Mutational analysis of a minibinder against a DUF2849 domain-containing protein

The target was a DUF2849 domain-containing protein from Pseudomonadota.

Target sequence: MAQQNHGPQMLTANRLRDGDVLYRKGSGWVLALAEGDVYADQASADAALAAAQAETVRNEFVAPYLFEVRVANGVITPVKEREIIRAAGPTVRADLGKQAGMVNV

Starting binder: GEDEEEELEEIIREEAQQLFSNMFKSFMKIFAEFMKENGGRLSREEVREFFREFMRVIEKEAKRFKAMYERARRRVERRRRS

Predicted starting complex, target first:
């Protein structure tokens, strides 16, 4: 078996309608990395991924996958630069937070 | 040097291939399920709409990869000046 993820993980996907980056929270999605669920162990991360993969046949989102994050002082930071860029979006604004936590499907 | 730029390009290519392959596989599962719901038949317009949606997702991720490459290239260029 390949090297396993040993740190905290999150689950991301792309909204099919417009391609926006999504982060898993409960059985739904949020747009802000900071609002997403962090899975502390591999079992919970794998279960979340399997549940999301079963949902992709509903035409709401595509390509769910897990990625590693680091959590320090309540701040979530992706390990890979690709995921940092995905979380920031093309034009990060001071008002980005007003759109956090609400996802219209 | 030149080897650093080649390594950067290979890393970007590998990450892009992995991400877009996963996206394609996921999209095809959605497409297959939609075909099953329609008795195995889709109109030309329905097929175009599914692929149009997928292309929008691809385009957005491609822009993110372009941004990642540009940031990494600027870091390599700064090391050359020092």
């Amino acid at each position: 078996m390949a090297q396993q993820n040993h740190g905290p993980q999150m689950l991301t996907a792309n909204r099919l309608r417009d391609g926006d980056v999504l982060y898993r929270k409960g059985s739904g999605w949020v747009l802000a990395l900071a609002e997403g669920d962090v899975y502390a162990d591999q079992a919970s991360a794998d279960a979340a991924l399997a549940a999301a993969q079963a949902e992709t046949v509903r035409n709401e989102f595509v390509a769910p996958y897990l990625f590693e994050v680091r959590v320090a002082n309540g701040v979530i930071t992706p390990v890979k630069e690709r995921e940092i860029i995905r979380a920031a979006g093309p034009t990060v604004r001071a008002d980005l937070g007003k759109q956090a936590g609400m996802v219209n499907v | 040097g030149e080897d650093e730029e080649e390594e950067l390009e290979e890393i970007i290519r590998e990450e892009a291939q992995q991400l877009f392959s996963n996206m394609f596989k996921s999209f095809m599962k959605i497409f297959a399920e939609f075909m099953k719901e329609n008795g195995g038949r889709l109109s030309r317009e329905e097929v175009r709409e599914f692929f149009r949606e997928f292309m929008r997702v691809i385009e957005k991720e491609a822009k993110r990869f372009k941004a990642m490459y540009e940031r990494a290239r600027r870091r390599v260029e700064r090391r050359r000046r020092s």

All structures and binding effects described here were model predictions, and experiments might show otherwise.

The first step mutated the binder's asparagine 22 to glycine, serine 26 to histidine, lysine 60 to glutamine and methionine 68 to leucine. On the target, Asn22 had grazed Ala63, Ser26 had hydrogen-bonded to its backbone, Lys60 had paired with Asp20, and Met68 had lain against Arg82 and Ile85. Computed binding went down sharply. No reliable complex emerged, leaving the cause unresolved, and the starting design remained the template for further mutations.

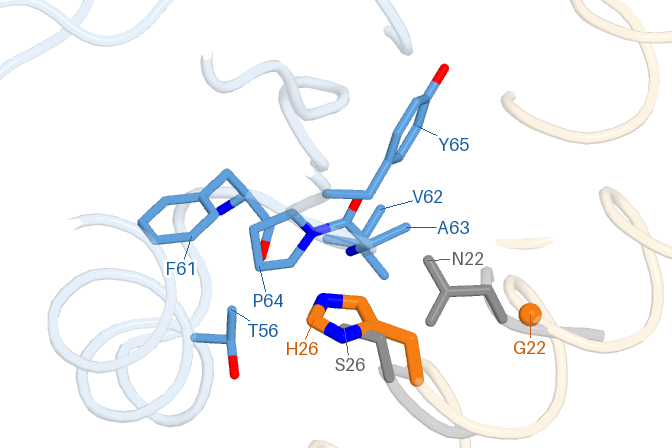
Serine 26 to histidine and asparagine 22 to glycine near target Ala63 and Pro64, overlaid on the earlier pose, with old side chains gray, new ones orange and target residues blue. Only one of the repeated predictions is pictured each time, with dashes for its possible hydrogen bonds; the discussion ignores those that don't recur across predictions.

The second step changed asparagine 22 to leucine, lysine 29 to tryptophan, isoleucine 30 to glutamine and arginine 71 to isoleucine. Ile30 had rested on the target's Thr56, Asn59 and Val62, and Arg71 had paired with its Glu81; the others made glancing contact. The variant was expected to be a much weaker binder and could not be placed confidently. Putting a polar group at packed position 30 may have contributed.

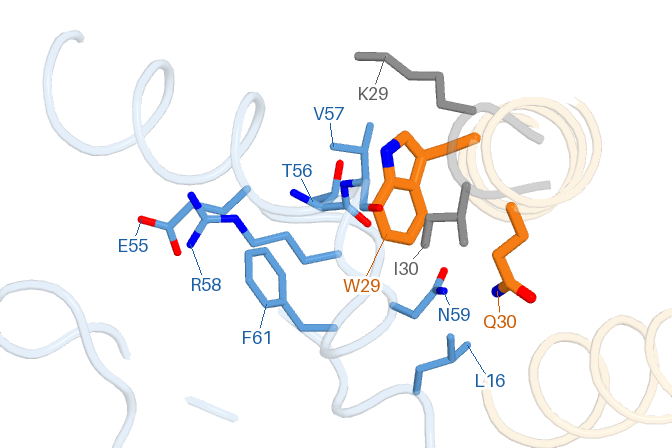
Isoleucine 30 to glutamine and lysine 29 to tryptophan near target Thr56 and Val57, overlaid on the earlier pose.

Next came arginine 64 to tyrosine, methionine 68 to leucine and arginine 75 to lysine. Arg64 had sat against the target's Ile85 and Arg86, Met68 against Arg82 and Ile85, and Arg75 opposite Glu81. This combination was predicted to be helpful and became the template. Tyr64 additionally reached target Val21 and Gly89, Leu68 covered Glu81 and Ile85, and Lys75 kept the salt bridge. Removing a positive charge beside target Arg86 plausibly relieved repulsion.

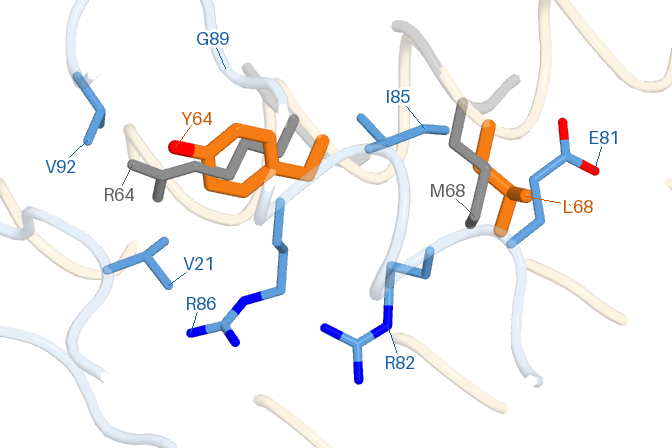
Arginine 64 to tyrosine and methionine 68 to leucine beside target Ile85 and Arg86.

Methionine 23 to leucine and alanine 67 to leucine then altered residues touching the target's Ala63 and Ile85, respectively. Computed binding held steady, and the template was kept. The leucines also reached target Val62 and Val92, but the extra nonpolar contact brought no apparent gain.

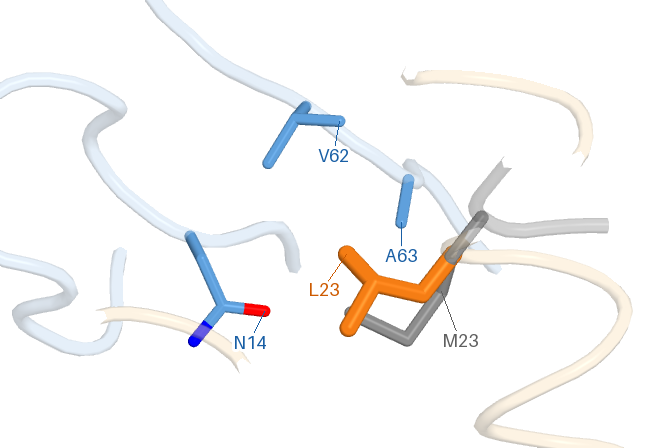
Methionine 23 to leucine near target Val62 and Ala63.

The fifth step combined valine 57 to glutamine, leucine 68 to tyrosine and arginine 71 to tyrosine. Val57 had nestled against the target's Asn14, Gly19 and Val62, and the other two against Glu81 and Ile85. The set was predicted to diminish binding greatly. Gln57 hydrogen-bonded to the backbone of target Arg15 and Leu16, but binder positions 71 and 75 lost their salt bridges to Glu81, and Glu61 stopped packing against target Asn14. These losses together may have outweighed the new bonds.

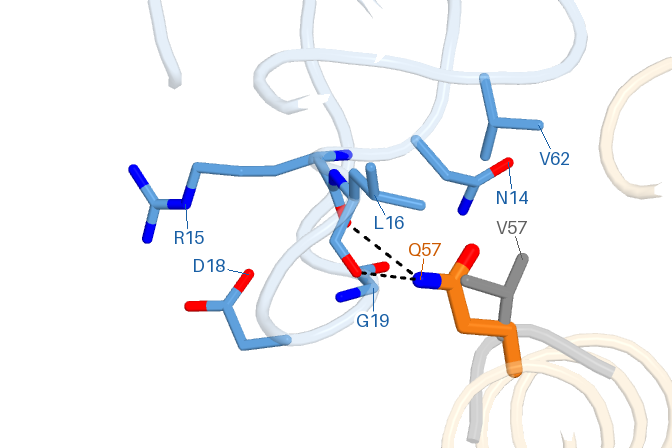
Valine 57 to glutamine beside target Arg15, Leu16 and Gly19.

Glutamate 14 to arginine and leucine 19 to phenylalanine followed. Glu14 had no lasting partner, while Leu19 leaned on the target's Arg82. Computed binding went up, and both mutations were retained. Arg14 also lacked a partner, whereas Phe19 spanned target Tyr65 and Arg82. An aromatic ring suits such neighbors, making it the likelier contributor.

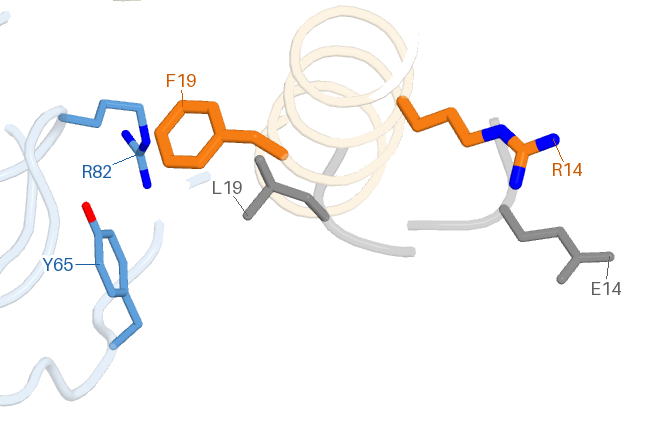
Leucine 19 to phenylalanine and glutamate 14 to arginine, with target Tyr65 and Arg82.

The seventh step introduced glutamate 15 to methionine, glutamate 33 to glutamine, phenylalanine 50 to tyrosine and valine 57 to glutamine. Neither glutamate had a stable contact; Phe50 had touched the target's Asn59, and Val57 its Asn14, Leu16 and Gly19. These mutations were predicted to be very harmful, and no dependable pose was found. Gln57, shared with the fifth step, was a suspect, perhaps being too long for this site.

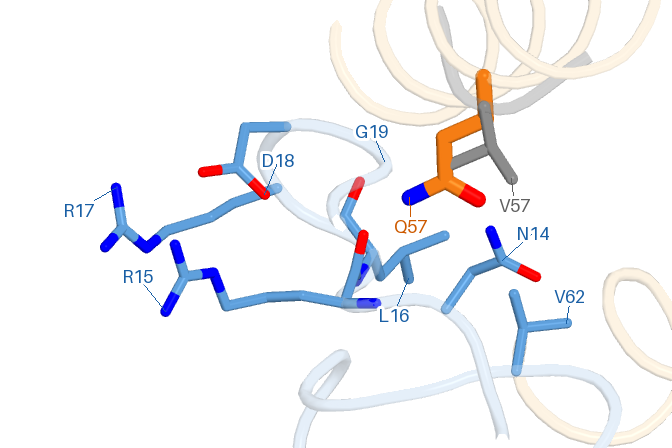
Valine 57 to glutamine near target Asn14, Leu16 and Gly19, overlaid on the earlier pose.

Phenylalanine 50 to tyrosine was then combined with asparagine 22 to serine, methionine 23 to alanine and serine 26 to aspartate. Phe50 had met the target's Asn59, Met23 and Ser26 its Ala63, and Asn22 nothing consistently. The result was expected to be a stronger binder and became the template. Tyr50 lay against target Leu16 and hydrogen-bonded to Glu60, a bond phenylalanine's ring cannot make. Ala23 and Asp26 met target Val62, with Asp26 preserving the backbone bond to Ala63. Any of these could have helped.

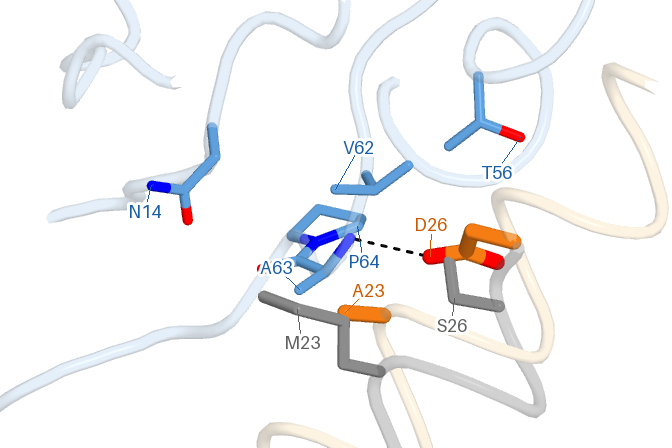
Serine 26 to aspartate and methionine 23 to alanine beside target Val62 and Ala63.

The ninth step made phenylalanine 19 to tryptophan, arginine 56 to lysine, glutamate 61 to leucine and arginine 71 to tryptophan. On the target, Phe19 had touched Ala63, Tyr65 and Arg82, Arg56 the Arg17 backbone, and Arg71 Glu81, while Glu61 had bonded to Asn14, Arg82 and Arg86. Computed binding fell steeply, with no credible pose. Leucine could make none of Glu61's polar bonds, a possible explanation.

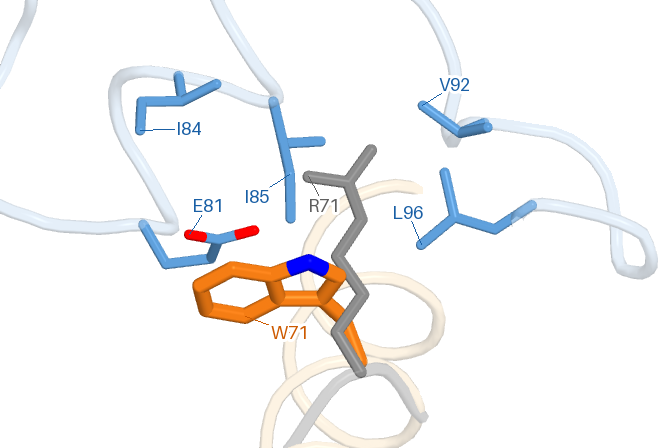
Arginine 71 to tryptophan near target Glu81 and Ile85, overlaid on the earlier pose.

Lysine 29 to tryptophan and tyrosine 64 to tryptophan came next. Lys29 had brushed the target's Val57, and Tyr64 had covered its Val21, Ile85 and Arg86. The pair was predicted to diminish binding substantially. Trp29 met target Thr56, while Trp64 left Val21 for Gly89 and Pro90. The binder's Ile30 and Tyr50 both lost target Leu16, suggesting that added bulk had shifted the fit.

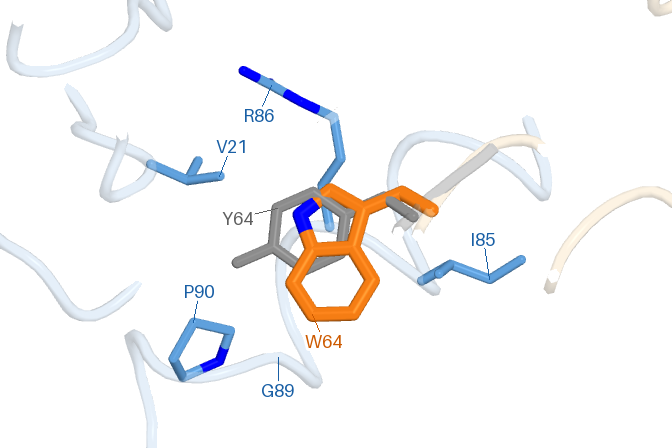
Tyrosine 64 to tryptophan among target Val21, Ile85 and Pro90.

The eleventh step changed binder residues without stable target contacts: arginine 74 to alanine, valine 76 to alanine, glutamate 77 to arginine and arginine 81 to alanine. It was predicted to be harmless but was not adopted. The replacements likewise stayed out of the interface.

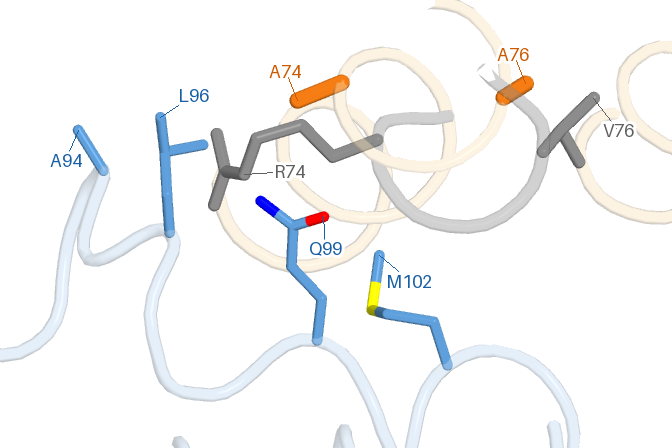
Arginine 74 to alanine and valine 76 to alanine, with target Leu96 and Gln99.

Glutamate 53 to threonine, valine 57 to serine, arginine 71 to isoleucine and arginine 74 to leucine were then tested. Glu53 and Val57 had bordered the target's Leu16, Arg71 had paired with its Glu81, and Arg74 had been free. Computed binding barely moved, so the template stood. Thr53 touched target Arg17, Ser57 hydrogen-bonded to the Leu16 backbone, and Ile71 met Ile85, Leu96 and Val103. New contacts may have offset the lost salt bridge.

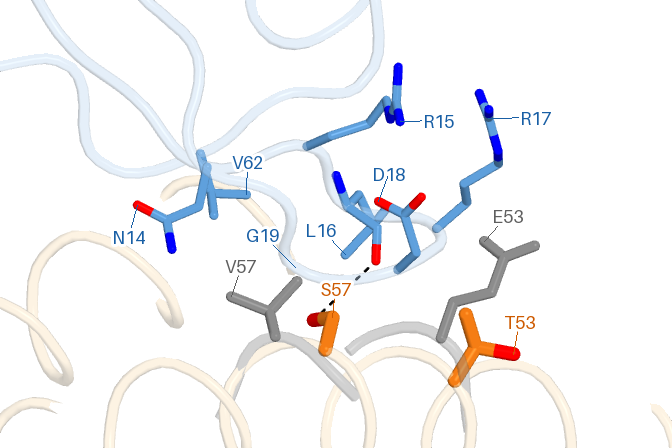
Valine 57 to serine and glutamate 53 to threonine beside target Leu16 and Arg17.

Phenylalanine 19 to methionine and tyrosine 64 to methionine replaced rings lying against the target's Tyr65 and Arg82, and Val21, Ile85 and Arg86, respectively. The pair was predicted to be harmless and was not carried forward. Met19 made only light contact, and Met64 kept Ile85 and Arg86. Neither ring seemed essential, consistent with the third step having helped partly by removing charge.

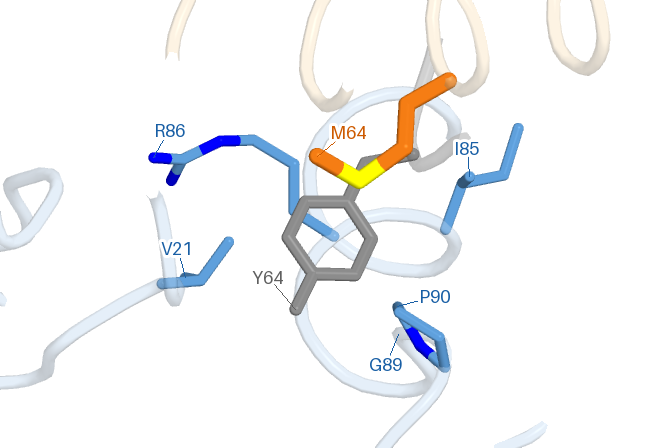
Tyrosine 64 to methionine beside target Ile85 and Arg86.

The fourteenth step comprised glutamate 15 to lysine, isoleucine 30 to serine, valine 57 to aspartate and arginine 71 to valine. Glu15 had skimmed the target's Lys80 and Arg82, Ile30 and Val57 had flanked its Leu16, and Arg71 had engaged Glu81. A far weaker binder was expected, and its placement was uncertain. Shrinking Ile30 and adding a charge beside the nonpolar Leu16 were plausible causes.

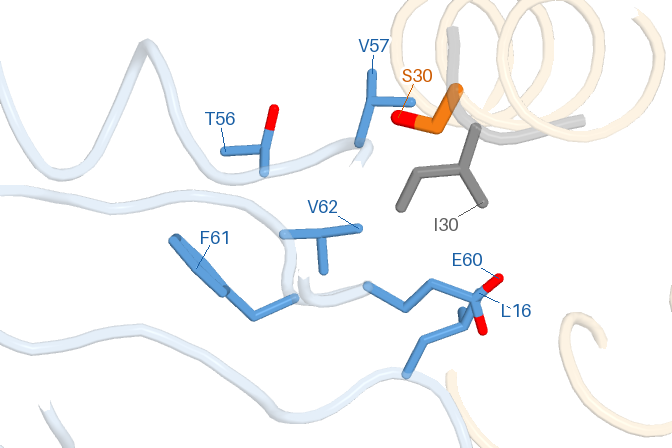
Isoleucine 30 to serine near target Leu16, Thr56 and Val57, overlaid on the earlier pose.

Aspartate 26 to alanine and arginine 56 to glutamine altered residues hydrogen-bonded to the target backbone at Ala63 and Arg17, respectively. Computed binding dropped markedly. Ala26 scarcely reached the target, Gln56 merely rested on its Asp18, and binder Tyr50 lost its bond to target Glu60. The vanished backbone bonds had probably helped position the helices.

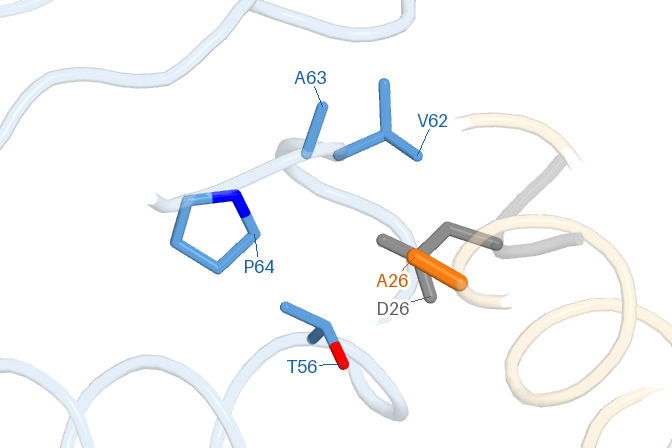
Aspartate 26 to alanine beside target Val62 and Ala63.

The sixteenth step made arginine 56 to lysine, glutamate 61 to tyrosine, phenylalanine 65 to leucine and arginine 71 to tyrosine. Their target partners had been Arg17 for Arg56, Asn14, Arg82 and Arg86 for Glu61, Arg82 for Phe65, and Glu81 for Arg71. The set was predicted to be severely harmful. Tyr71 hydrogen-bonded to Glu81, but Lys56 lost the backbone bond, and Tyr61 and Leu65 disengaged. Suspicion again fell on losing Arg56 and Glu61.

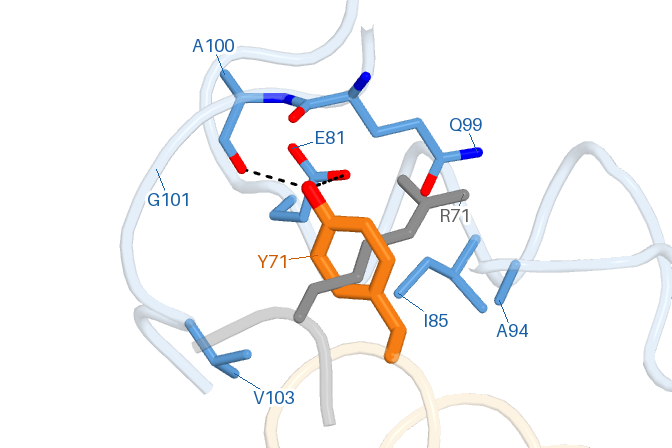
Arginine 71 to tyrosine beside target Glu81 and Ile85.

Glutamate 53 to serine and alanine 67 to glutamate followed. Glu53 had lain on the target's Leu16 and Arg17, close to its Glu60, and Ala67 on Ile85. The pair was predicted to boost binding and was adopted. Ser53 hydrogen-bonded to the Arg17 backbone, while Glu67 kept Ile85. Relief of repulsion from Glu60 may have helped, but Thr53 had also removed that charge without net gain, so the new bond possibly mattered too.

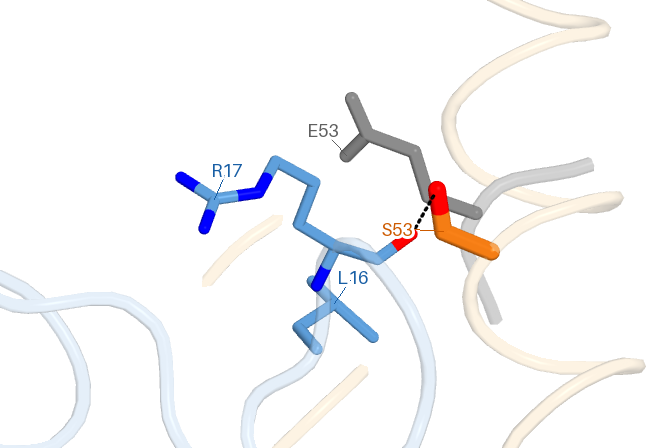
Glutamate 53 to serine beside target Leu16 and Arg17.

Arginine 41 to asparagine and alanine 72 to glutamine changed residues lacking persistent target contacts. Computed binding was essentially unchanged, and the template was kept. Gln72 and the binder's Lys75 both formed bonds to target Glu81; the contacts did not explain the absence of benefit.

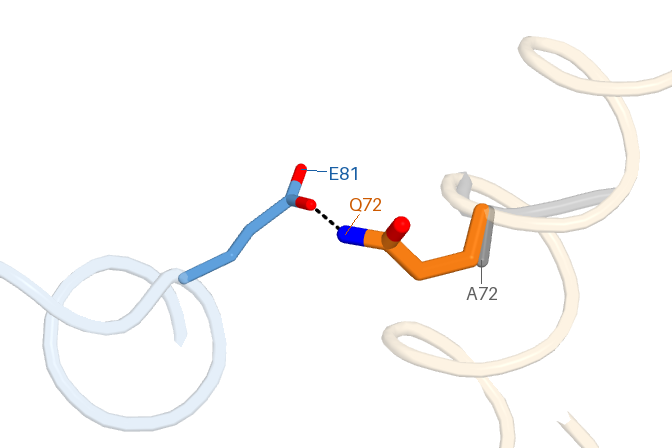
Alanine 72 to glutamine beside target Glu81.

The best design, from the seventeenth step, combined the mutations of the third, sixth, eighth and seventeenth and was expected to be a much stronger binder than the start.

Final binder: GEDEEEELEEIIRREAQQFFSSAFKDFMKIFAEFMKENGGRLSREEVREYFRSFMRVIEKEAKYFKELYERARRKVERRRRS

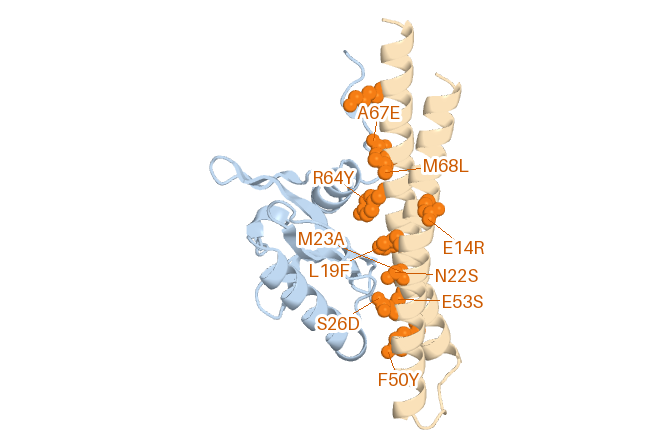
The final complex, with the target pale blue, the binder pale orange and side chains differing from the start as orange spheres.

The predictions favored nonpolar packing around the target's Leu16, supplied by binder Phe27, Ile30, Tyr50, Phe54 and Val57, and over its Ile85, supplied by Tyr64 and Leu68. They also favored a ring at binder position 19 against target Tyr65 and Arg82, though methionine was tolerated there and at 64. The favored polar anchors were binder Asp26, Ser53 and Arg56 bonding to the target backbone, Tyr50 to target Glu60, Lys60 to target Asp20, and Glu61 to target Asn14, Arg82 and Arg86. Arg71's salt bridge appeared replaceable.

Since mutations came in groups, the warnings remained inferences. The predictions argued against like charges beside target Arg86 or Glu60, and against removing the binder's Arg56, Glu61 or hydrogen bond at 26. They also disfavored polar residues at binder position 30, glutamine or aspartate at 57, and tryptophans at 29 and 64 together.